An antibody Fv modelled against a leucine rich repeat protein

The starting design is an antibody Fv that sits against the C-terminal portion of the target sequence, taken from a leucine rich repeat (LRR) protein of the FCB group. All structures and outcomes here come from computer prediction, and none has been confirmed by experiment.

Target sequence: MRNKLLILSCFLSISFWAQNTYVPDDNFEQALIDLGYDNVLDDYVLTSNITNVTSLQISNKGIQDLTGIESFTSLQQLFYIIMY

Starting design: VH: DVQLQESGPSLVKPSQTLSLTCSVTGDSITSSYWSWIRKFPGNRLEYMGYVSNSGSTYYNPSLKSRISITRDTSKNQYYLDLNSVTTEDTATYYCANDDTGYWGQGTLVTVSA VL: DIVLTQSPATLSVTPGNSVSLSCRASQSISTILHWYQQKSHESPRLLIKAASILESGIPSRFSGSGSGTDFTLSINSVETEDFGMYFCQQGFKMPVTFGGGTKLEIK

In silico complex, binder last:
Amino acid sequence: MRNKLLILSCFLSISFWAQNTYVPDDNFEQALIDLGYDNVLDDYVLTSNITNVTSLQISNKGIQDLTGIESFTSLQQLFYIIMY
Amino acid sequence: DVQLQESGPSLVKPSQTLSLTCSVTGDSITSSYWSWIRKFPGNRLEYMGYVSNSGSTYYNPSLKSRISITRDTSKNQYYLDLNSVTTEDTATYYCANDDTGYWGQGTLVTVSA
Amino acid sequence: DIVLTQSPATLSVTPGNSVSLSCRASQSISTILHWYQQKSHESPRLLIKAASILESGIPSRFSGSGSGTDFTLSINSVETEDFGMYFCQQGFKMPVTFGGGTKLEIK
């Protein structure tokens, strides 16, 4: 008579609240897609993709609203460019 | 060595179209954004709009579709047309490079009967 | 539209003394605030970009600070050539807007 072994495997799913940065200007979001920080025009970018960015070149992109730039907390260079 | 120079009439009658030219030397107008800005008596500045490096435009909603900004890349010039002017349009008009913050010398336009 | 409020409207100073000029925005504009100088019969000249970045060719006695809604232009040891108008300008959201200016004049 063989023993029946019941193995209970608990796969702990650790769900992290992913923070998204609101980027309502489609030209701004497209610039972030082009730079590899975002992947779809949905008015959001994953905040963790941008918090460590130190240099951002987005001049001449037709951007009219820089909402979302506040989340670039490591930004040091090129954010003195004239945005329009 | 980018230089911007405004030119056009200094006196325009009410209801007419104010037309100005900005002549750009030292860079191509297809490489930057180019704007018109005006300064009223009393030192109030108003951003009027731009033409982009690709030729697309932005107009300040305050101008209620009275404004048109165009360009001629072969002459390296861009233009302001402001329709149906009143005495409230009396101002010094500047052209400017939005990418560098460099302005022309300005031209005073008086709107008077 | 984003309103920029500059204060004081007029600032009288003896050359050699230091001054600070204020610009306050009606909403957060991050650091997207620029400072211009305009002397009589001249076009505006860019002094400070993005709140704190000194434009090439501008004397180091000029400096800028602030973020969000509260911004300051400082002039250490004012020189006679510094008298004139000072404007702040935001480029955060269209339409571009300007402050009402501060006149810096000799005391």
């Amino acid at each position: 008579m063989r023993n029946k072994l019941l193995i209970l495997s608990c796969f702990l799913s650790i769900s992290f609240w992913a923070q998204n940065t609101y980027v309502p200007d489609d030209n701004f979001e497209q610039a972030l897609i082009d730079l590899g920080y975002d992947n779809v025009l949905d008015d959001y970018v994953l905040t963790s993709n941008i918090t460590n960015v130190t240099s951002l070149q987005i001049s001449n992109k037709g951007i009219q609203d820089l909402t979302g730039i506040e989340s670039f907390t490591s930004l040091q260079q090129l954010f003195y460019i004239i945005m329009y | 060595d980018v230089q911007l120079q405004e030119s056009g009439p200094s006196l325009v009658k009410p209801s007419q179209t104010l037309s100005l030219t900005c002549s750009v030397t030292g860079d191509s107008i297809t490489s930057s954004y180019w704007s018109w800005i005006r300064k009223f008596p009393g030192n109030r500045l108003e951003y009027m709009g731009y033409v982009s490096n690709s030729g697309s435009t932005y107009y300040n909603p305050s101008l209620k579709s009275r404004i048109s900004i165009t360009r001629d890349t072969s002459k390296n010039q861009y233009y302001l047309d402001l329709n149906s002017v009143t005495t409230e349009d009396t101002a010094t008009y500047y052209c400017a490079n939005d990418d560098t913050g460099y302005w022309g010398q300005g031209t005073l336009v008086t709107v008077s009967a | 539209d984003i309103v920029l409020t500059q204060s004081p409207a007029t600032l009288s100073v003896t050359p050699g003394n230091s001054v600070s000029l204020s610009c306050r925005a009606s909403q957060s504009i991050s650091t997207i605030l620029h400072w211009y100088q305009q002397k009589s019969h001249e076009s505006p000249r860019l002094l400070i970009k993005a709140a704190s970045i000194l434009e090439s060719g501008i004397p180091s006695r000029f400096s800028g600070s602030g973020s969000g809604t509260d911004f300051t232009l400082s002039i250490n040891s004012v020189e006679t050539e510094d008298f004139g108008m000072y404007f702040c300008q935001q480029g955060f959201k269209m339409p571009v807007t300007f402050g009402g200016g501060t006149k810096l004049e000799i005391k």

Heavy-chain residues carry the prefix H: and light-chain residues L:, while target residues have no prefix. Numbering runs sequentially along each chain and follows no antibody scheme. Each step mutates the best design so far, called the parent.

CDR-L3 initially lies along the target stretch from Q64 to E70. L:F92 and L:M94 make main-chain hydrogen bonds with L66 and Q64, respectively, and L:K93 forms a salt bridge with D65. The L:F92 ring rests against L66, T67, I69 and E70. Nearby, L:I32 meets L66, L:H34 meets I82, and L:M94 and L:V96 touch Y84. In the heavy chain, H:Y33 lies against N60, G62 and Y84, H:Y58 contacts Q64, and H:D99 hydrogen-bonds to N60.

Step 1 introduces H:S54E/L:G91L, and the modelled interface improves. In CDR-H2, H:S54 has no stable contact, whereas the longer glutamate reaches N60 and hydrogen-bonds to it. In CDR-L3, L:G91 only grazes the target, while leucine meets I81 and I82, a natural pairing of aliphatic side chains. The Fv also repositions, bringing H:N53 to N60 and H:D98 and H:D99 to I81. The contributions cannot be separated, and both mutations are carried forward.

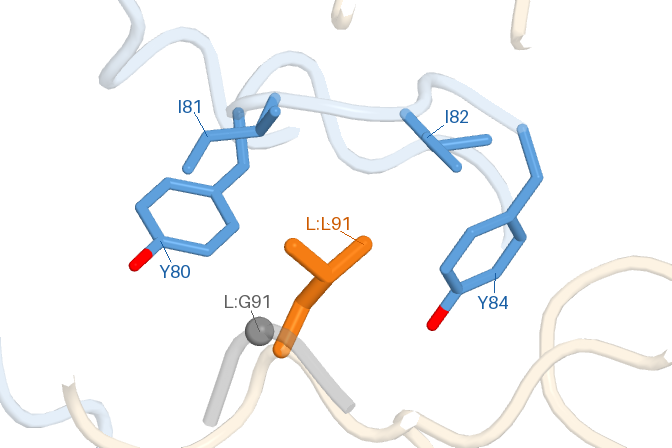
L:G91L beside Y80, I81, I82 and Y84, with the old side chain gray, the new one orange and target residues blue. These views use one predicted model apiece and draw its polar contacts as dashes; a bond that most other predictions lack is treated as absent in the text.

In step 2, H:E54P/H:D98E leaves the modelled interface about level. Proline gives up the glutamate's hold on N60, and H:Y33 and H:N53 lose contact there too. H:E98, in CDR-H3, still touches I81 but lacks the aspartate's main-chain bond with I82. A new contact between H:Y33 and I81 may offset these losses. The parent is retained.

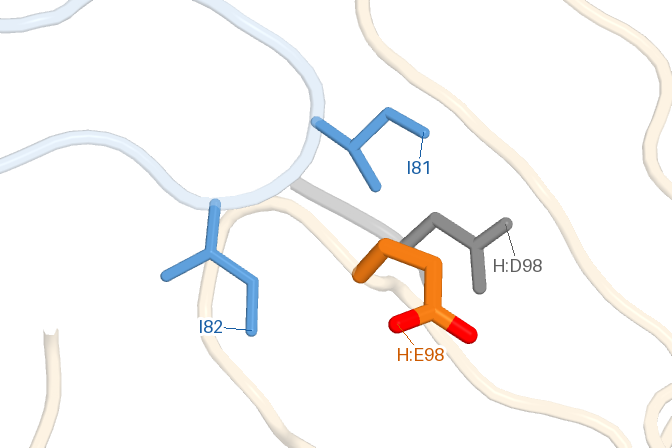
H:D98E with target residues I81 and I82.

With L:I53M/L:F92W in step 3, the modelled interface deteriorates sharply. No reliable placement of the Fv emerges, so new contacts cannot be described. In the parent, L:I53 of CDR-L2 touches Y84, and L:F92 lies against L66, T67 and I69. The larger indole may not fit that site, but the methionine could also be responsible. Both are discarded.

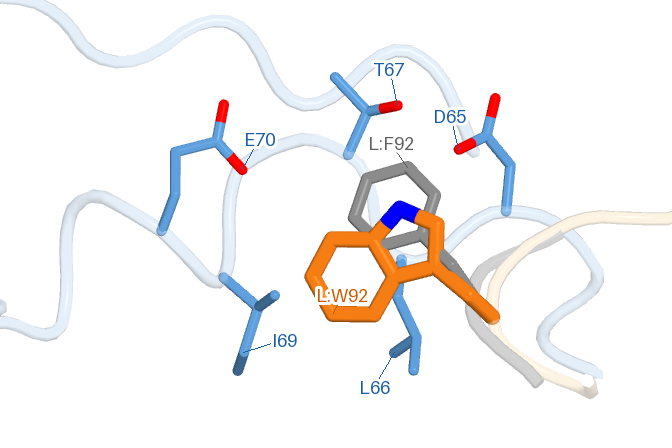
L:F92W with target residues D65, L66, T67, I69 and E70.

Step 4 makes L:A50Y/L:I53V in CDR-L2, and the modelled interface is essentially unchanged. L:A50 touches only Y84; tyrosine also reaches L78 and I82 and hydrogen-bonds to the I82 backbone. Valine preserves the isoleucine's contact with Y84. This edge evidently has room for a ring, though the extra contacts bring no net gain, and the parent stays.

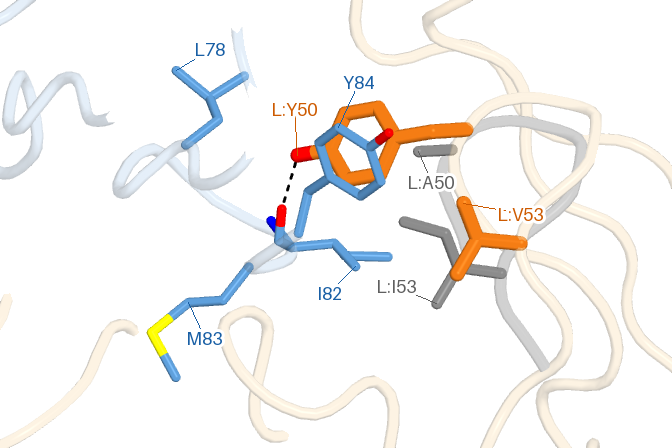
L:A50Y/L:I53V with target residues L78, I82, M83 and Y84.

L:F92N, alone in step 5, makes the modelled interface deteriorate severely. Again the prediction settles on no dependable arrangement. Asparagine could in principle keep the main-chain bond with L66, but it is small and polar, which suggests that the ring's cover of L66 and I69 helps anchor CDR-L3. The mutation is dropped.

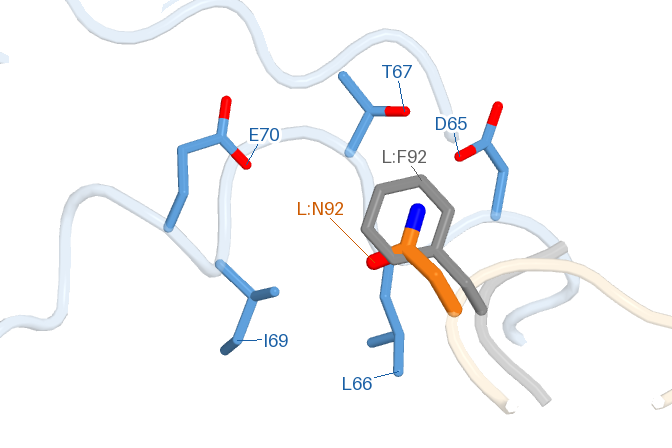
L:F92N with target residues D65, L66, T67, I69 and E70.

Step 6 combines H:I29V/L:H34M, and the modelled interface improves. H:29, in CDR-H1, stays clear of the target as either residue. At L:34 in CDR-L1, both histidine and methionine contact I82, and the flexible, nonpolar methionine may be the better match. H:Y33 and H:Y50 now meet I81, and the framework residue L:K49 hydrogen-bonds to the M83 backbone, although H:D99 loses its main-chain bond with I81. Neither mutation is isolated, and both enter the parent.

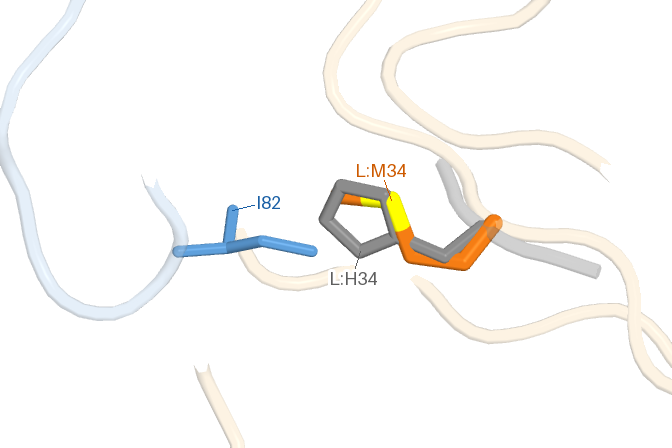
L:H34M with target residue I82.

The modelled interface improves in step 7 with H:S56G. Neither serine nor glycine at this CDR-H2 position engages the target, and the only change elsewhere is that L:K49 leaves Y84, so contacts do not explain the gain. Glycine may let the loop adopt a more favorable backbone conformation near N60. It is carried forward.

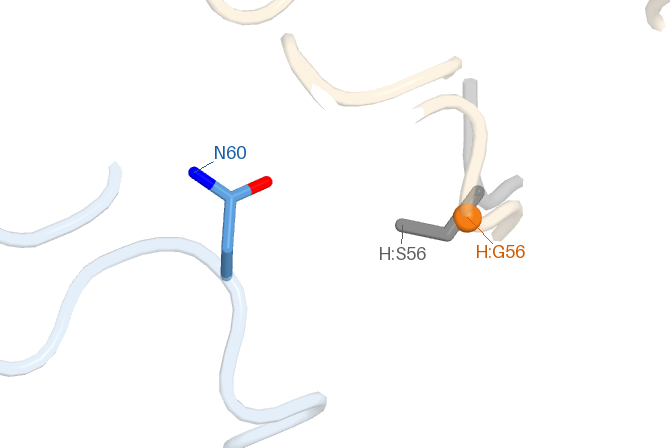
H:S56G with target residue N60.

In step 8, H:S32G/L:I53T causes the modelled interface to deteriorate. H:32, in CDR-H1, is out of contact before and after. The smaller, more polar threonine gives up the contact L:I53 makes with Y84. H:Y50 also parts from I81, and H:D99 from M83. Either mutation could account for the decline, and neither is kept.

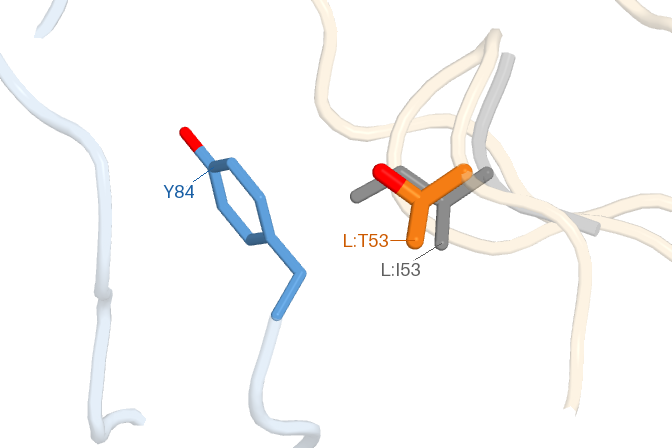
L:I53T with target residue Y84.

Step 9 tests H:D98T/L:K49L, and the modelled interface deteriorates greatly. H:D98 had been touching I81 and L:K49 bonding to the M83 backbone; neither replacement holds a contact. The Fv moves, losing the hydrogen bonds from H:Y33 and H:S52 to N60. A leucine side chain cannot donate a hydrogen bond, which is a plausible cause, though the threonine confounds the comparison. The parent stands.

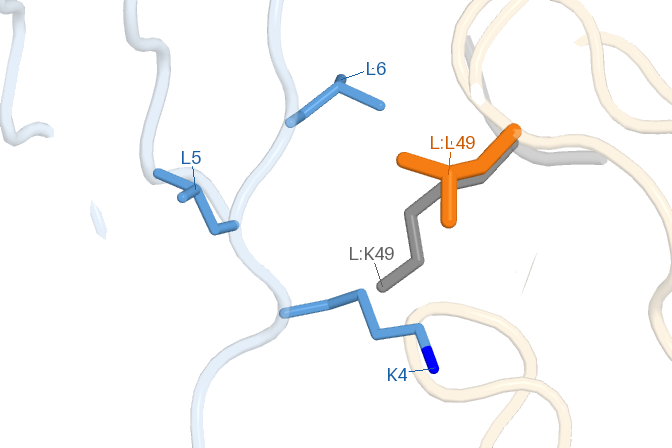
L:K49L, with the old binder superimposed on the new pose, and target residues K4, L5 and L6.

Step 10 applies H:S32G by itself, and the modelled interface deteriorates. The position still makes no direct contact, yet H:Y50 again leaves I81 and H:D99 loses its bond to M83. Glycine may loosen CDR-H1 next to H:Y33. This mutation could therefore explain step 8 without any penalty from L:I53T. Serine is retained.

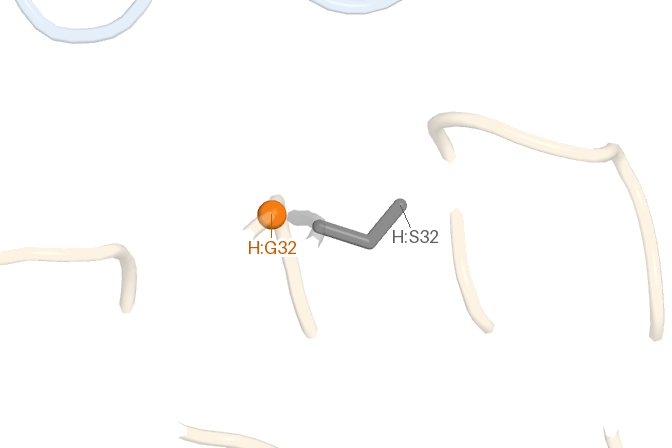
H:S32G, with no target residue near enough to be drawn.

For H:S52H/H:E54L in step 11, the modelled interface holds steady. Histidine keeps the serine's hydrogen bond to N60 and also rests against it, while leucine touches N60 as glutamate does. Together with step 2, this suggests that H:54 needs no negative charge. The parent is unchanged.

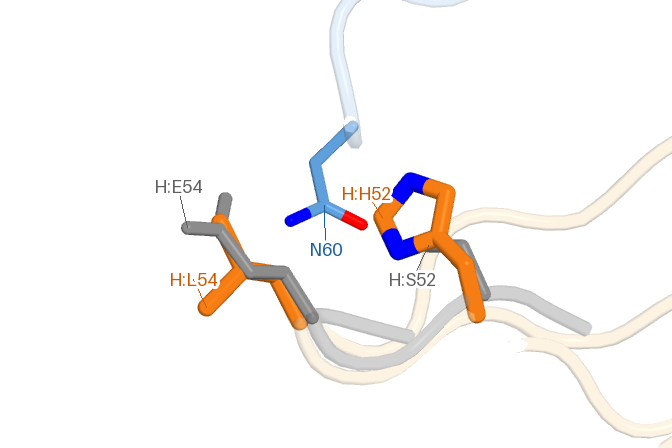
H:S52H/H:E54L with target residue N60.

Step 12 brings H:Y33W/L:A50E, and the modelled interface deteriorates markedly. H:Y33 bonds to the N60 backbone and touches I81; tryptophan loses that bond and spreads across I81, M83 and Y84. L:E50 gives up the alanine's contact with Y84 and only brushes L78 and Y80. The Fv is displaced, and H:S52 and H:E54 leave N60. The missing hydroxyl, the added bulk or a charge beside nonpolar residues could each contribute. Both mutations are rejected.

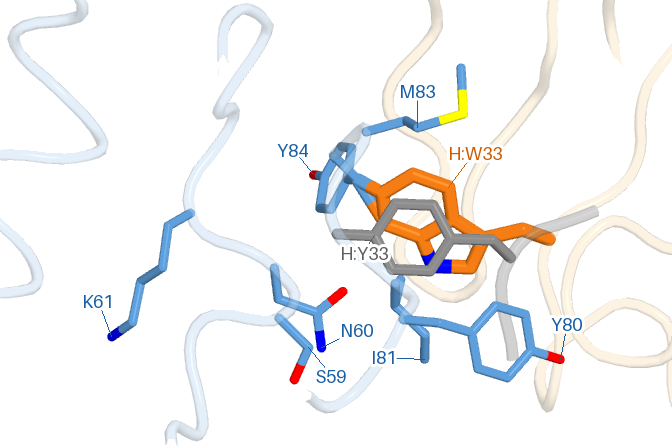
H:Y33W with target residues S59, N60, K61, Y80, I81, M83 and Y84.

With H:D99N/L:M34H in step 13, the modelled interface deteriorates. H:D99 lies against I82 and M83 and bonds to the M83 backbone; asparagine bonds to the backbones of I81 and M83 but loses that packing. The restored histidine still touches I82, while H:Y33 and H:Y50 lose the I81 contacts gained in step 6. That pattern fits a preference for methionine at L:34 without proving it. The parent stays.

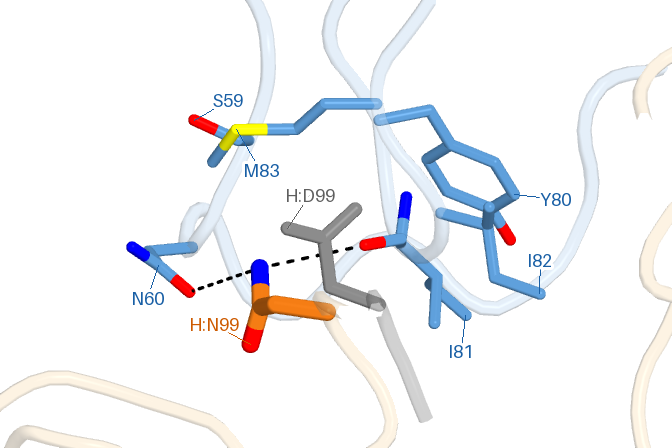
H:D99N, with the old binder superimposed on the new pose, and target residues S59, N60, Y80, I81, I82 and M83.

Step 14 introduces H:N53S/L:F92Y, and the modelled interface improves. Serine hydrogen-bonds to N60 as asparagine does. Tyrosine keeps the phenylalanine's main-chain bond with L66 and its contacts with L66, T67 and I69, and it adds hydrogen bonds to T67 and E70. A similar ring with a hydroxyl appears to suit this nonpolar patch and its polar rim. The new bonds make tyrosine the likelier source of the gain, but it is not tested alone. Both are carried forward.

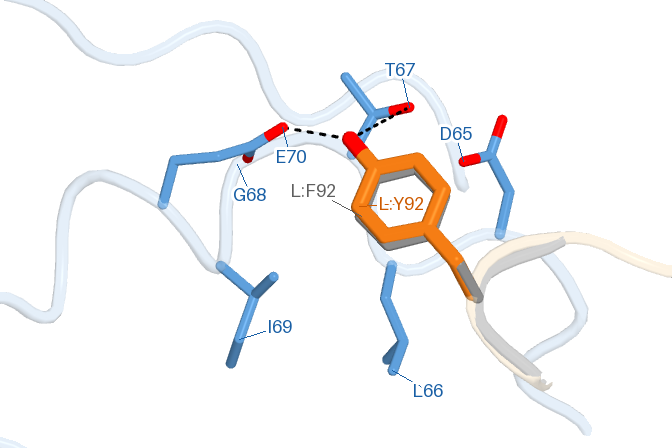
L:F92Y with target residues D65, L66, T67, G68, I69 and E70.

L:K49L is made alone in step 15, and the modelled interface deteriorates steeply. Leucine touches Y84, as lysine does in this parent, but loses the hydrogen bond to the M83 backbone. H:D99 also loses its bond to M83 and its contact with I82. The lysine's amino group thus seems to help secure the target's C-terminal end, and its loss may be enough to explain step 9. Lysine is kept.

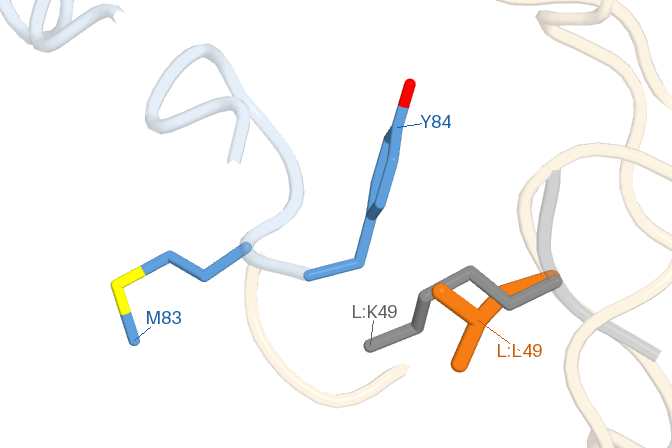
L:K49L with target residues M83 and Y84.

In step 16, L:M94D makes the modelled interface deteriorate heavily. Aspartate preserves both the main-chain bond and the side-chain contact with Q64, so local contacts do not account for the result. The Fv shifts, however: H:Y33 and H:S52 lose their bonds to N60, and H:Y50 leaves I81. A short, charged side chain may be costly to accommodate here, especially near the acidic D65. Methionine is retained.

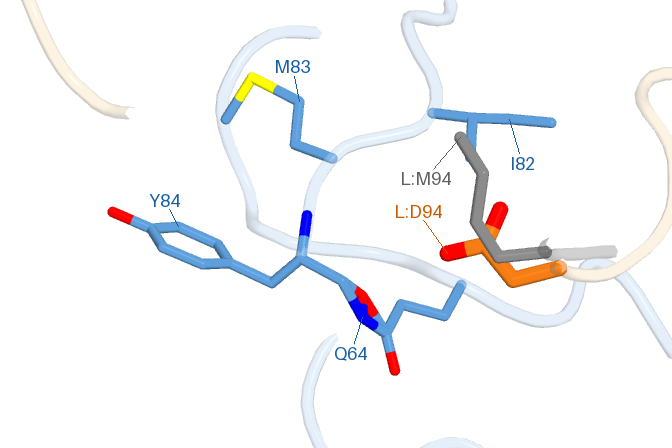
L:M94D, with the old binder superimposed on the new pose, and target residues Q64, I82, M83 and Y84.

The best design is that of step 14, carrying H:I29V/H:N53S/H:S54E/H:S56G/L:H34M/L:G91L/L:F92Y. Its modelled interface is far better than the starting one and is predicted with confidence.

Final design: VH: DVQLQESGPSLVKPSQTLSLTCSVTGDSVTSSYWSWIRKFPGNRLEYMGYVSSEGGTYYNPSLKSRISITRDTSKNQYYLDLNSVTTEDTATYYCANDDTGYWGQGTLVTVSA VL: DIVLTQSPATLSVTPGNSVSLSCRASQSISTILMWYQQKSHESPRLLIKAASILESGIPSRFSGSGSGTDFTLSINSVETEDFGMYFCQQLYKMPVTFGGGTKLEIK

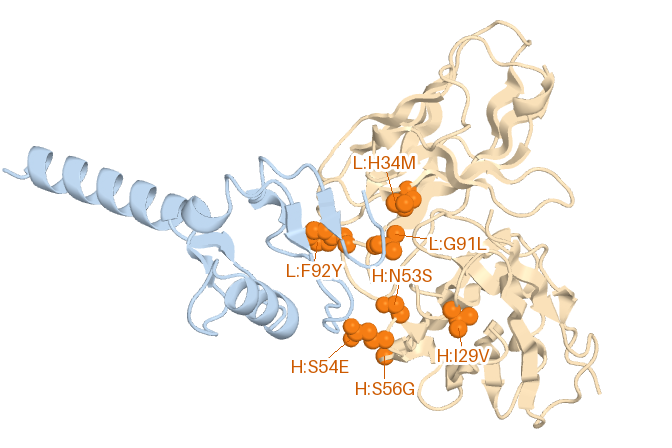
The whole final complex, with the target pale blue, the binder pale orange and side chains that differ from the start as orange spheres.

The predictions favor a binder that holds three parts of this target together. Along Q64 to E70, they favor CDR-L3 main-chain pairing, tyrosine or phenylalanine at L:92 and methionine over aspartate at L:94; the L:K93 salt bridge is present but untested. From I81 to Y84, they favor nonpolar side chains at L:91 and L:34, with L:K49 and H:D99 bonding to the M83 backbone. At N60, they favor hydrogen bonds from H:Y33 and from H:52 and H:53, while H:54 tolerates varied residues. Away from direct contact, glycine is preferred at H:56 and serine at H:32.

The clearest substitutions to avoid are L:F92N, L:K49L, L:M94D and H:S32G. Tryptophan at H:33 or L:92 and glutamate at L:50 are also suspect, though each is seen only with a second mutation. Added contacts alone, as with L:A50Y, do not ensure a better modelled interface.